Substitutions in an antibody Fv against HicB

The target was the bacterial protein HicB: MNDMMQYKDYFGSIHYNDEDKIFYGQVEYIRSLISFEGEDVVSLRASFEEAIDDYLALCEEKGIEPEKPFKGSFNVRVGSQLHRQAALFAQRRGMNLNKLVTDALERYLKAESLENV

The starting Fv, with heavy (HC) and light (LC) chains each numbered sequentially: VH: QVQLQQSGPRLVRPSQTLSLTCAISGDSKRSILIYWSWIRQSPSRGLEWLGRTNFRFPGQNDYAVSVKSRITVNPDTSRNQFTLQLNSVTPEDTALYYCARALHSGPVTEGATFDYWGQGTLVTVSS VL: QSALTQPASVSGSPGQSITISCTGTSSVDLGIYDVNWYQQHPDKAPKVLLYETNKRASGVSSRFSGSKSGNTASLTISGLQAEDQADYHCSSLDSDNLAVFGGGTKLTVL

In silico complex, binder last:
Amino acid sequence: MNDMMQYKDYFGSIHYNDEDKIFYGQVEYIRSLISFEGEDVVSLRASFEEAIDDYLALCEEKGIEPEKPFKGSFNVRVGSQLHRQAALFAQRRGMNLNKLVTDALERYLKAESLENV
Amino acid sequence: QVQLQQSGPRLVRPSQTLSLTCAISGDSKRSILIYWSWIRQSPSRGLEWLGRTNFRFPGQNDYAVSVKSRITVNPDTSRNQFTLQLNSVTPEDTALYYCARALHSGPVTEGATFDYWGQGTLVTVSS
Amino acid sequence: QSALTQPASVSGSPGQSITISCTGTSSVDLGIYDVNWYQQHPDKAPKVLLYETNKRASGVSSRFSGSKSGNTASLTISGLQAEDQADYHCSSLDSDNLAVFGGGTKLTVL
Repeated sequence: MNDMMQYKDYFGSIHYNDEDKIFYGQVEYIRSLISFEGEDVVSLRASFEEAIDDYLALCEEKGIEPEKPFKGSFNVRVGSQLHRQAALFAQRRGMNLNKLVTDALERYLKAESLENV
Repeated sequence: QVQLQQSGPRLVRPSQTLSLTCAISGDSKRSILIYWSWIRQSPSRGLEWLGRTNFRFPGQNDYAVSVKSRITVNPDTSRNQFTLQLNSVTPEDTALYYCARALHSGPVTEGATFDYWGQGTLVTVSS
Repeated sequence: QSALTQPASVSGSPGQSITISCTGTSSVDLGIYDVNWYQQHPDKAPKVLLYETNKRASGVSSRFSGSKSGNTASLTISGLQAEDQADYHCSSLDSDNLAVFGGGTKLTVL
């Protein structure tokens, strides 16, 4: 699992290009294209943080709401059979599909954490 | 100086896949700011951007909503080229197809400049 | 519908100045994103004229200038010449950072 840099709730990927002897990356999980690069760990992180601060300043200057990662909504493709099963199950239990999916994800992630401990 | 040379078939039958190749020559640098795009032109729609790839971020391509379900743009680092595949074509896909280099304005992108273009390939989709 | 709105045609006489507009739609805010301009002669690929709203590409005459006010960008051609007769396209990014083009403007020099 690849670690990412984090700053002000944004996530930055890390890559290396040997031909140019440079580290580089981009901000993940948002539509905006924000990229950065540096010659070492210190300069790479500084570039990442500066790119985020520049983005936020640009948004403020132009009066727009900054895009944030992980707003609690995402799209998945689960196949028609599983989708139908989930929808009918939620209906029988008097809950909406979002609640069912949330409960299922929470249970799965909790189970994986306990098993890895 | 960069040169883009296009190749591929000029006639494609409906429901088939349109495939084009853009070979890159000259001083082509691989930068986080350099993207490679496909753009088509028709009398009814004018210039229409289709999608892009970046050799530094392969597999993280962006596509126009209008073709997103049918398009793939593939970078090929070893041959210094990139390809367009457009599935399930109809006569409405008849157009003059260009490849182009896009230079993005900076780390926080505010614009993209198509500074080099291929020669164009007129593709006709007809039975 | 084009993501950027341009007039379909514009005309002028040699020596005059003309202006071609490019206006953002609901998904394209030109107050946020730069505008680029391309010239296209018949049977040729487009060629970049202006980038970053008002910067001329290498080899482009100072007769070409660009500006932006609010959600509208303008290409101005001064000292109009016969060889300026061409199609002109504007380009920018939409709110998802995808590239978009205007519908194009045919300039006729009379």

All structures and binding changes described here are a computational model's predictions, not experimental observations.

Round 1. HC P107A, in CDR-H3, was disfavored by the calculation, so the starting design remained the running best. The proline had shared a backbone hydrogen bond with target S35. The variant could not be placed reliably on HicB, leaving the cause unclear.

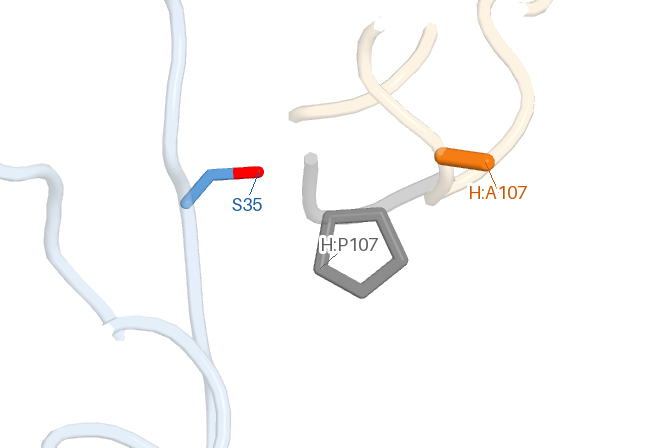
HC P107A overlaid on the earlier design's pose near target S35, with the old side chain gray, the new one orange and the target blue. Throughout, dashed lines are the polar contacts of just the one model drawn; a bond that most other predictions lack is treated as absent in the text.

Round 2. HC R56Y, in CDR-H2, came out far ahead in the prediction and became the running best. Like arginine, tyrosine lay against target N17 and Y24 and made a backbone hydrogen bond to Y24. It replaced the salt bridge to target D20 with packing and a hydrogen bond, while HC R30 took over the charge pairing.

Elsewhere, HC Y35 reached target L33, while CDR-H3 lost its backbone bonds to target L33 and S35 and a contact with L58. With so much shifting, no single contact explained the gain.

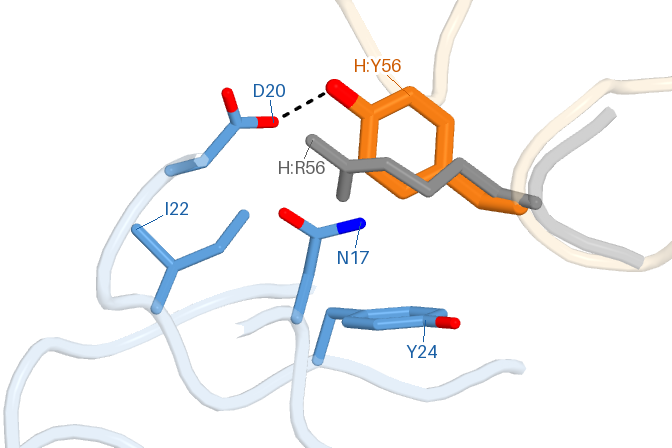
HC R56Y with target N17, D20, I22 and Y24.

Round 3. HC Y56L came out about level in the prediction, and tyrosine stayed. Leucine kept the contacts with target N17 and Y24, but both it and HC R30 lost target D20. HC Y35 left target L33, and the CDR-H3 backbone bonds returned. The tie suggested that tyrosine's advantage over arginine lay more in being bulky and uncharged than in bonding to target D20.

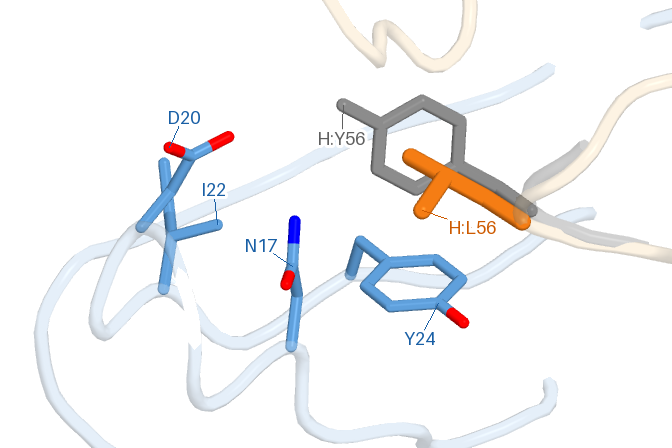
HC Y56L with target N17, D20, I22 and Y24.

Round 4. The calculation was essentially indifferent to LC I32T, in CDR-L1, and isoleucine was retained. Both side chains rested against target I64, so the smaller, more polar threonine apparently offered enough nonpolar surface.

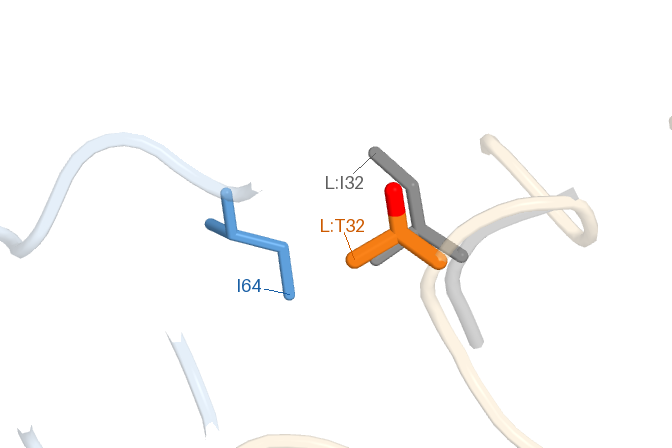
LC I32T beside target I64.

Round 5. HC H104A, in CDR-H3, fell far behind in the prediction and was dropped. Histidine had leaned on target L33, and the variant had no dependable pose. The ring may have covered that leucine or supported the loop's shape, but the contacts could not settle which mattered.

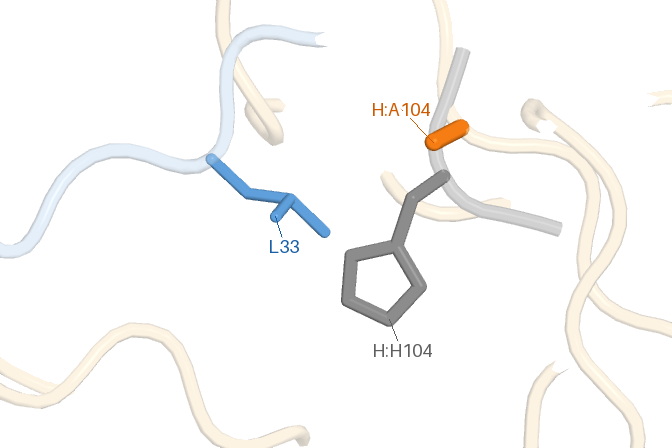
HC H104A beside target L33.

Round 6. HC Y35T, in CDR-H1, was disfavored by the calculation and set aside. Tyrosine had also touched target L33, whereas threonine, probably too short, made no lasting contact with HicB. CDR-H3 regained its backbone bonds, but HC V108 lost target L58 and LC N97 stopped packing against target R31.

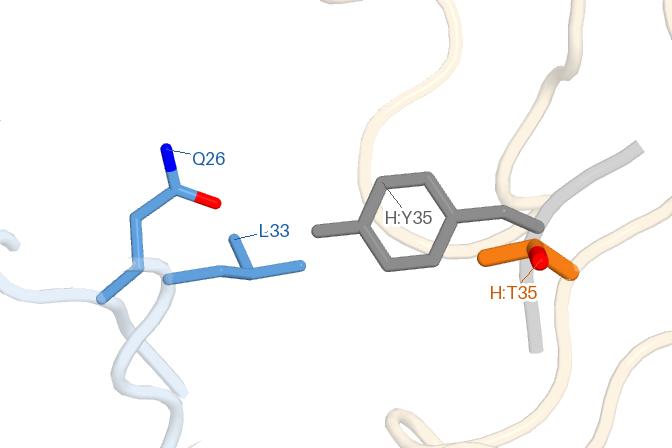
HC Y35T with target Q26 and L33.

Round 7. With HC F57A, in CDR-H2, the design came out behind in the prediction, so phenylalanine stayed. Its ring had spread across target H15, Y24, G25 and Q26, while alanine held none of them. The salt bridge from HC R30 to target D20 also disappeared. New hydrogen bonds from CDR-H1 to target E37 apparently could not compensate.

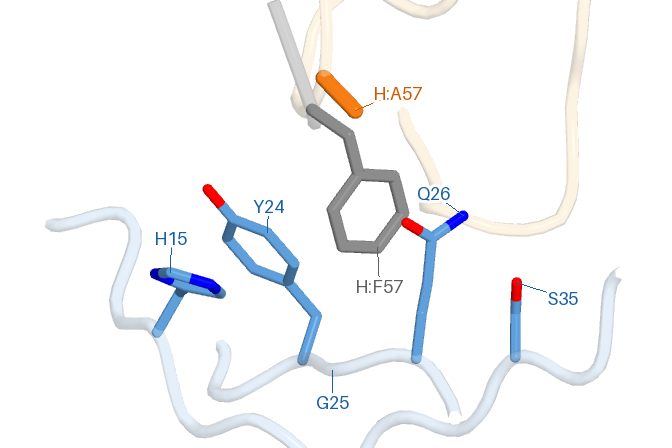
HC F57A with target H15, Y24, G25, Q26 and S35.

Round 8. LC S95A, in CDR-L3, was neither favored nor disfavored by the calculation, and the running best stood. Serine had made a backbone hydrogen bond to target R31, which alanine only grazed. That bond seemed to contribute little.

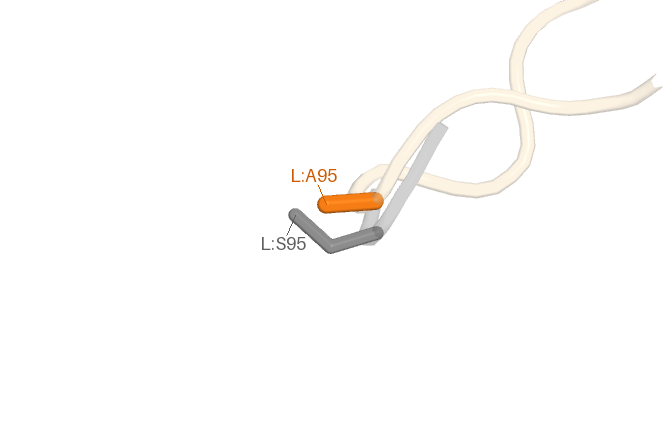
Close-up of LC S95A.

Round 9. HC Q60N, in CDR-H2, roughly tied with the running best in the prediction and was not adopted. The shorter amide still hydrogen-bonded to target Q26, which probably explained why either length served.

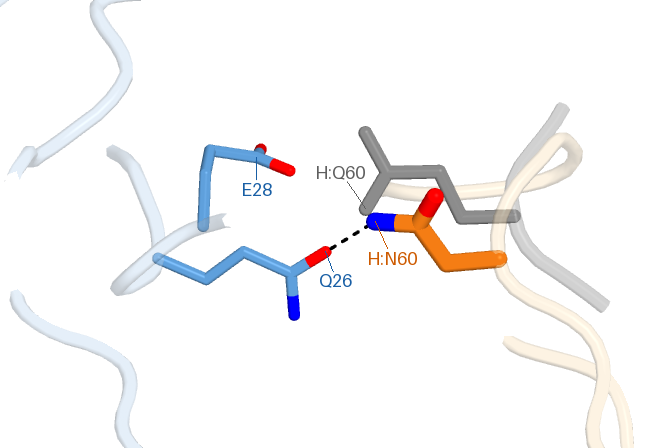
HC Q60N with target Q26 and E28.

Round 10. HC P107A, now made alongside HC Y56, was favored by the calculation and entered the running best. Here proline had sat against target I34, whereas alanine met L58 on a target helix. Its neighbor HC V108 moved from target L58 to S32 and I34.

The same substitution had come out behind in round 1. One plausible reading was that proline had then supported a backbone bond to target S35. Once HC R56Y had removed that bond, a more flexible residue could let the loop settle differently.

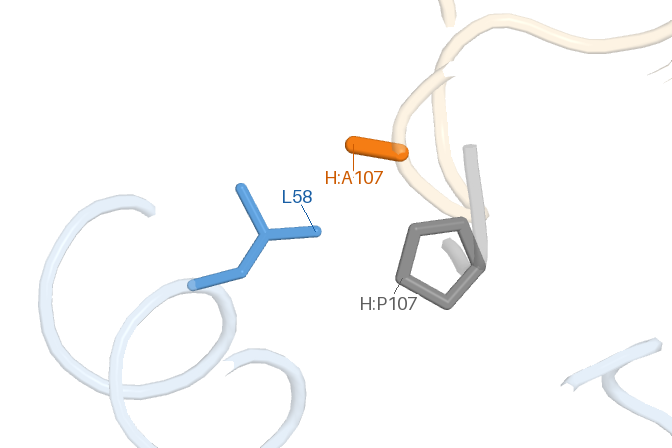
HC P107A near target L58, with the previous binder overlaid on the variant's pose.

Round 11. HC V108K, in CDR-H3, came out behind in the prediction and was discarded. Valine had nestled against target S32, I34 and Y55. Lysine merely brushed target S32, Y55 and E67, and HC A107 lost target L58. A long, charged side chain seemed a poor match for this largely nonpolar patch.

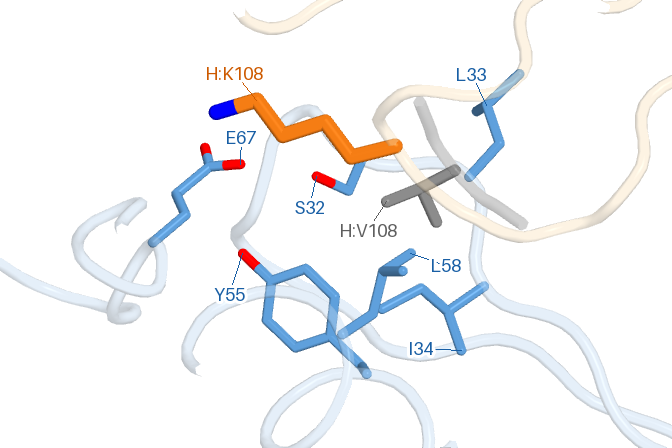
HC V108K with target S32, I34, Y55, L58 and E67.

Round 12. HC L33R, in CDR-H1, came out ahead in the prediction and was carried forward. Leucine had scarcely reached target S35, but arginine hydrogen-bonded to that residue's backbone. Its length and polar tip likely suited this strand. Added packing of HC Y56 against target D20 and HC T109 against target L58 may also have helped.

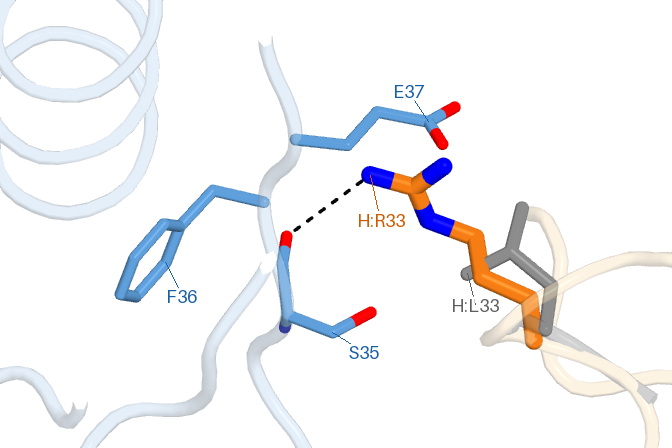
HC L33R with target S35, F36 and E37.

Round 13. LC N97W, in CDR-L3, was disfavored by the calculation, and asparagine remained. Tryptophan preserved the packing against target R31 and S32 and added L33, but gave up the hydrogen bond to the target R31 backbone. On this loop, a small polar partner appeared more valuable than extra bulk.

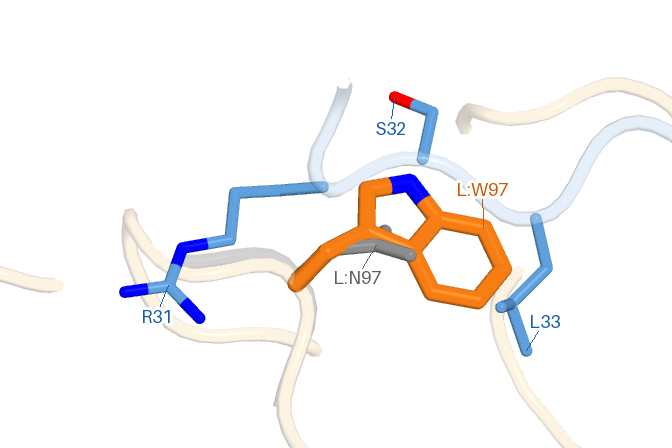
LC N97W with target R31, S32 and L33.

Round 14. HC A107Y trailed the running best in the prediction and was not kept. Tyrosine touched target L58 as alanine had, so the contacts did not explain the result. The ring may have been harder for CDR-H3 to accommodate.

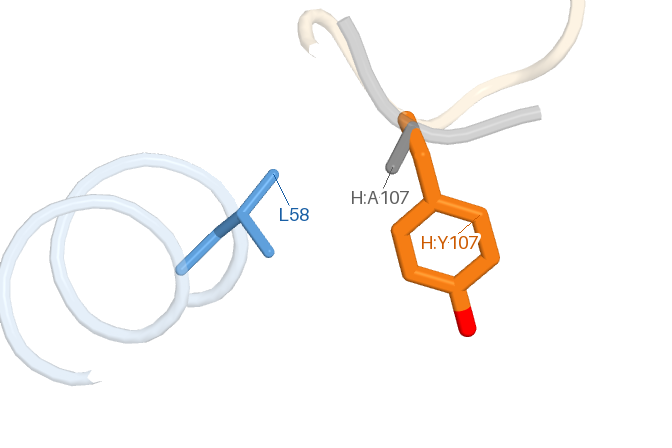
HC A107Y beside target L58.

Round 15. HC F57T was strongly disfavored by the calculation, leaving the running best unchanged. Of the patch that phenylalanine had covered, threonine only skimmed target Y24. As with alanine, CDR-H1 gained bonds to target E37 and HC R30 lost its salt bridge to target D20. This time HC Q60 also lost target Q26 and HC H104 lost target L33, perhaps explaining the larger penalty.

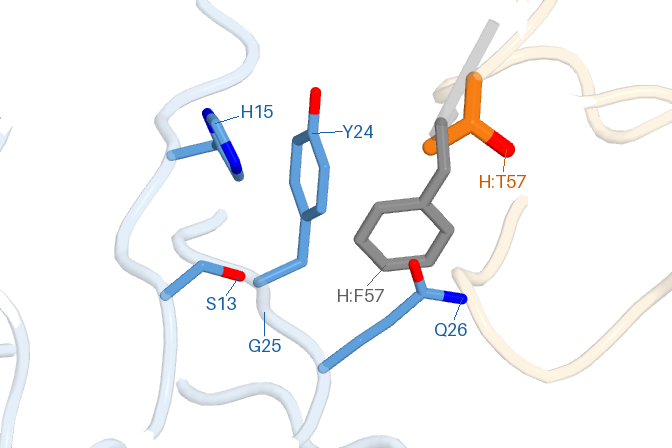
HC F57T with target S13, H15, Y24, G25 and Q26.

The best design overall carried HC L33R/R56Y/P107A and came out far ahead of the start in the prediction, with a confidently modelled interface.

Its sequence: VH: QVQLQQSGPRLVRPSQTLSLTCAISGDSKRSIRIYWSWIRQSPSRGLEWLGRTNFYFPGQNDYAVSVKSRITVNPDTSRNQFTLQLNSVTPEDTALYYCARALHSGAVTEGATFDYWGQGTLVTVSS VL: QSALTQPASVSGSPGQSITISCTGTSSVDLGIYDVNWYQQHPDKAPKVLLYETNKRASGVSSRFSGSKSGNTASLTISGLQAEDQADYHCSSLDSDNLAVFGGGTKLTVL

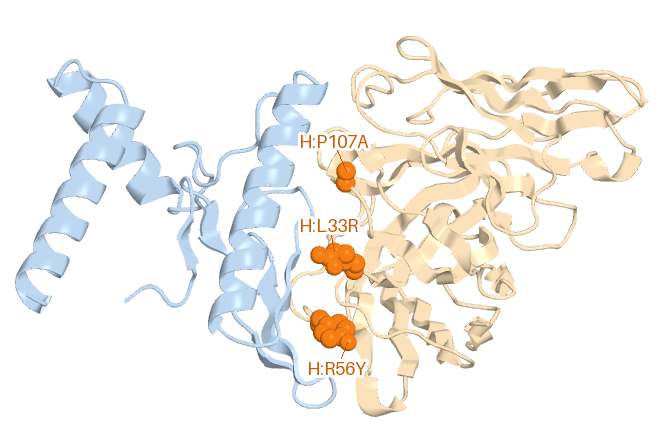
The final complex, with HicB pale blue, the Fv pale orange and the side chains of HC L33R/R56Y/P107A as orange spheres.

Against HicB, the predictions favored rings at the positions carrying the interface: HC F57 over target H15 and Y24 to Q26, and HC H104 and HC Y35 around target L33. They preferred uncharged tyrosine or leucine to arginine at HC 56. Near target I34, Y55 and L58, they favored compact nonpolar residues, valine at HC 108 and alanine at HC 107, the latter only once HC Y56 was present. Polar side chains did well where they reached the target backbone, as HC R33 and LC N97 did.

Salt bridges from HC R30 to target E19 and D20, and from LC D96 to target R31, completed the modelled site, though neither position was varied. LC 32, LC 95 and HC 60 tolerated modest substitutions. The predictions argued against shrinking the rings at HC 35, 57 and 104, putting lysine at HC 108, or adding large aromatics at HC 107 and LC 97.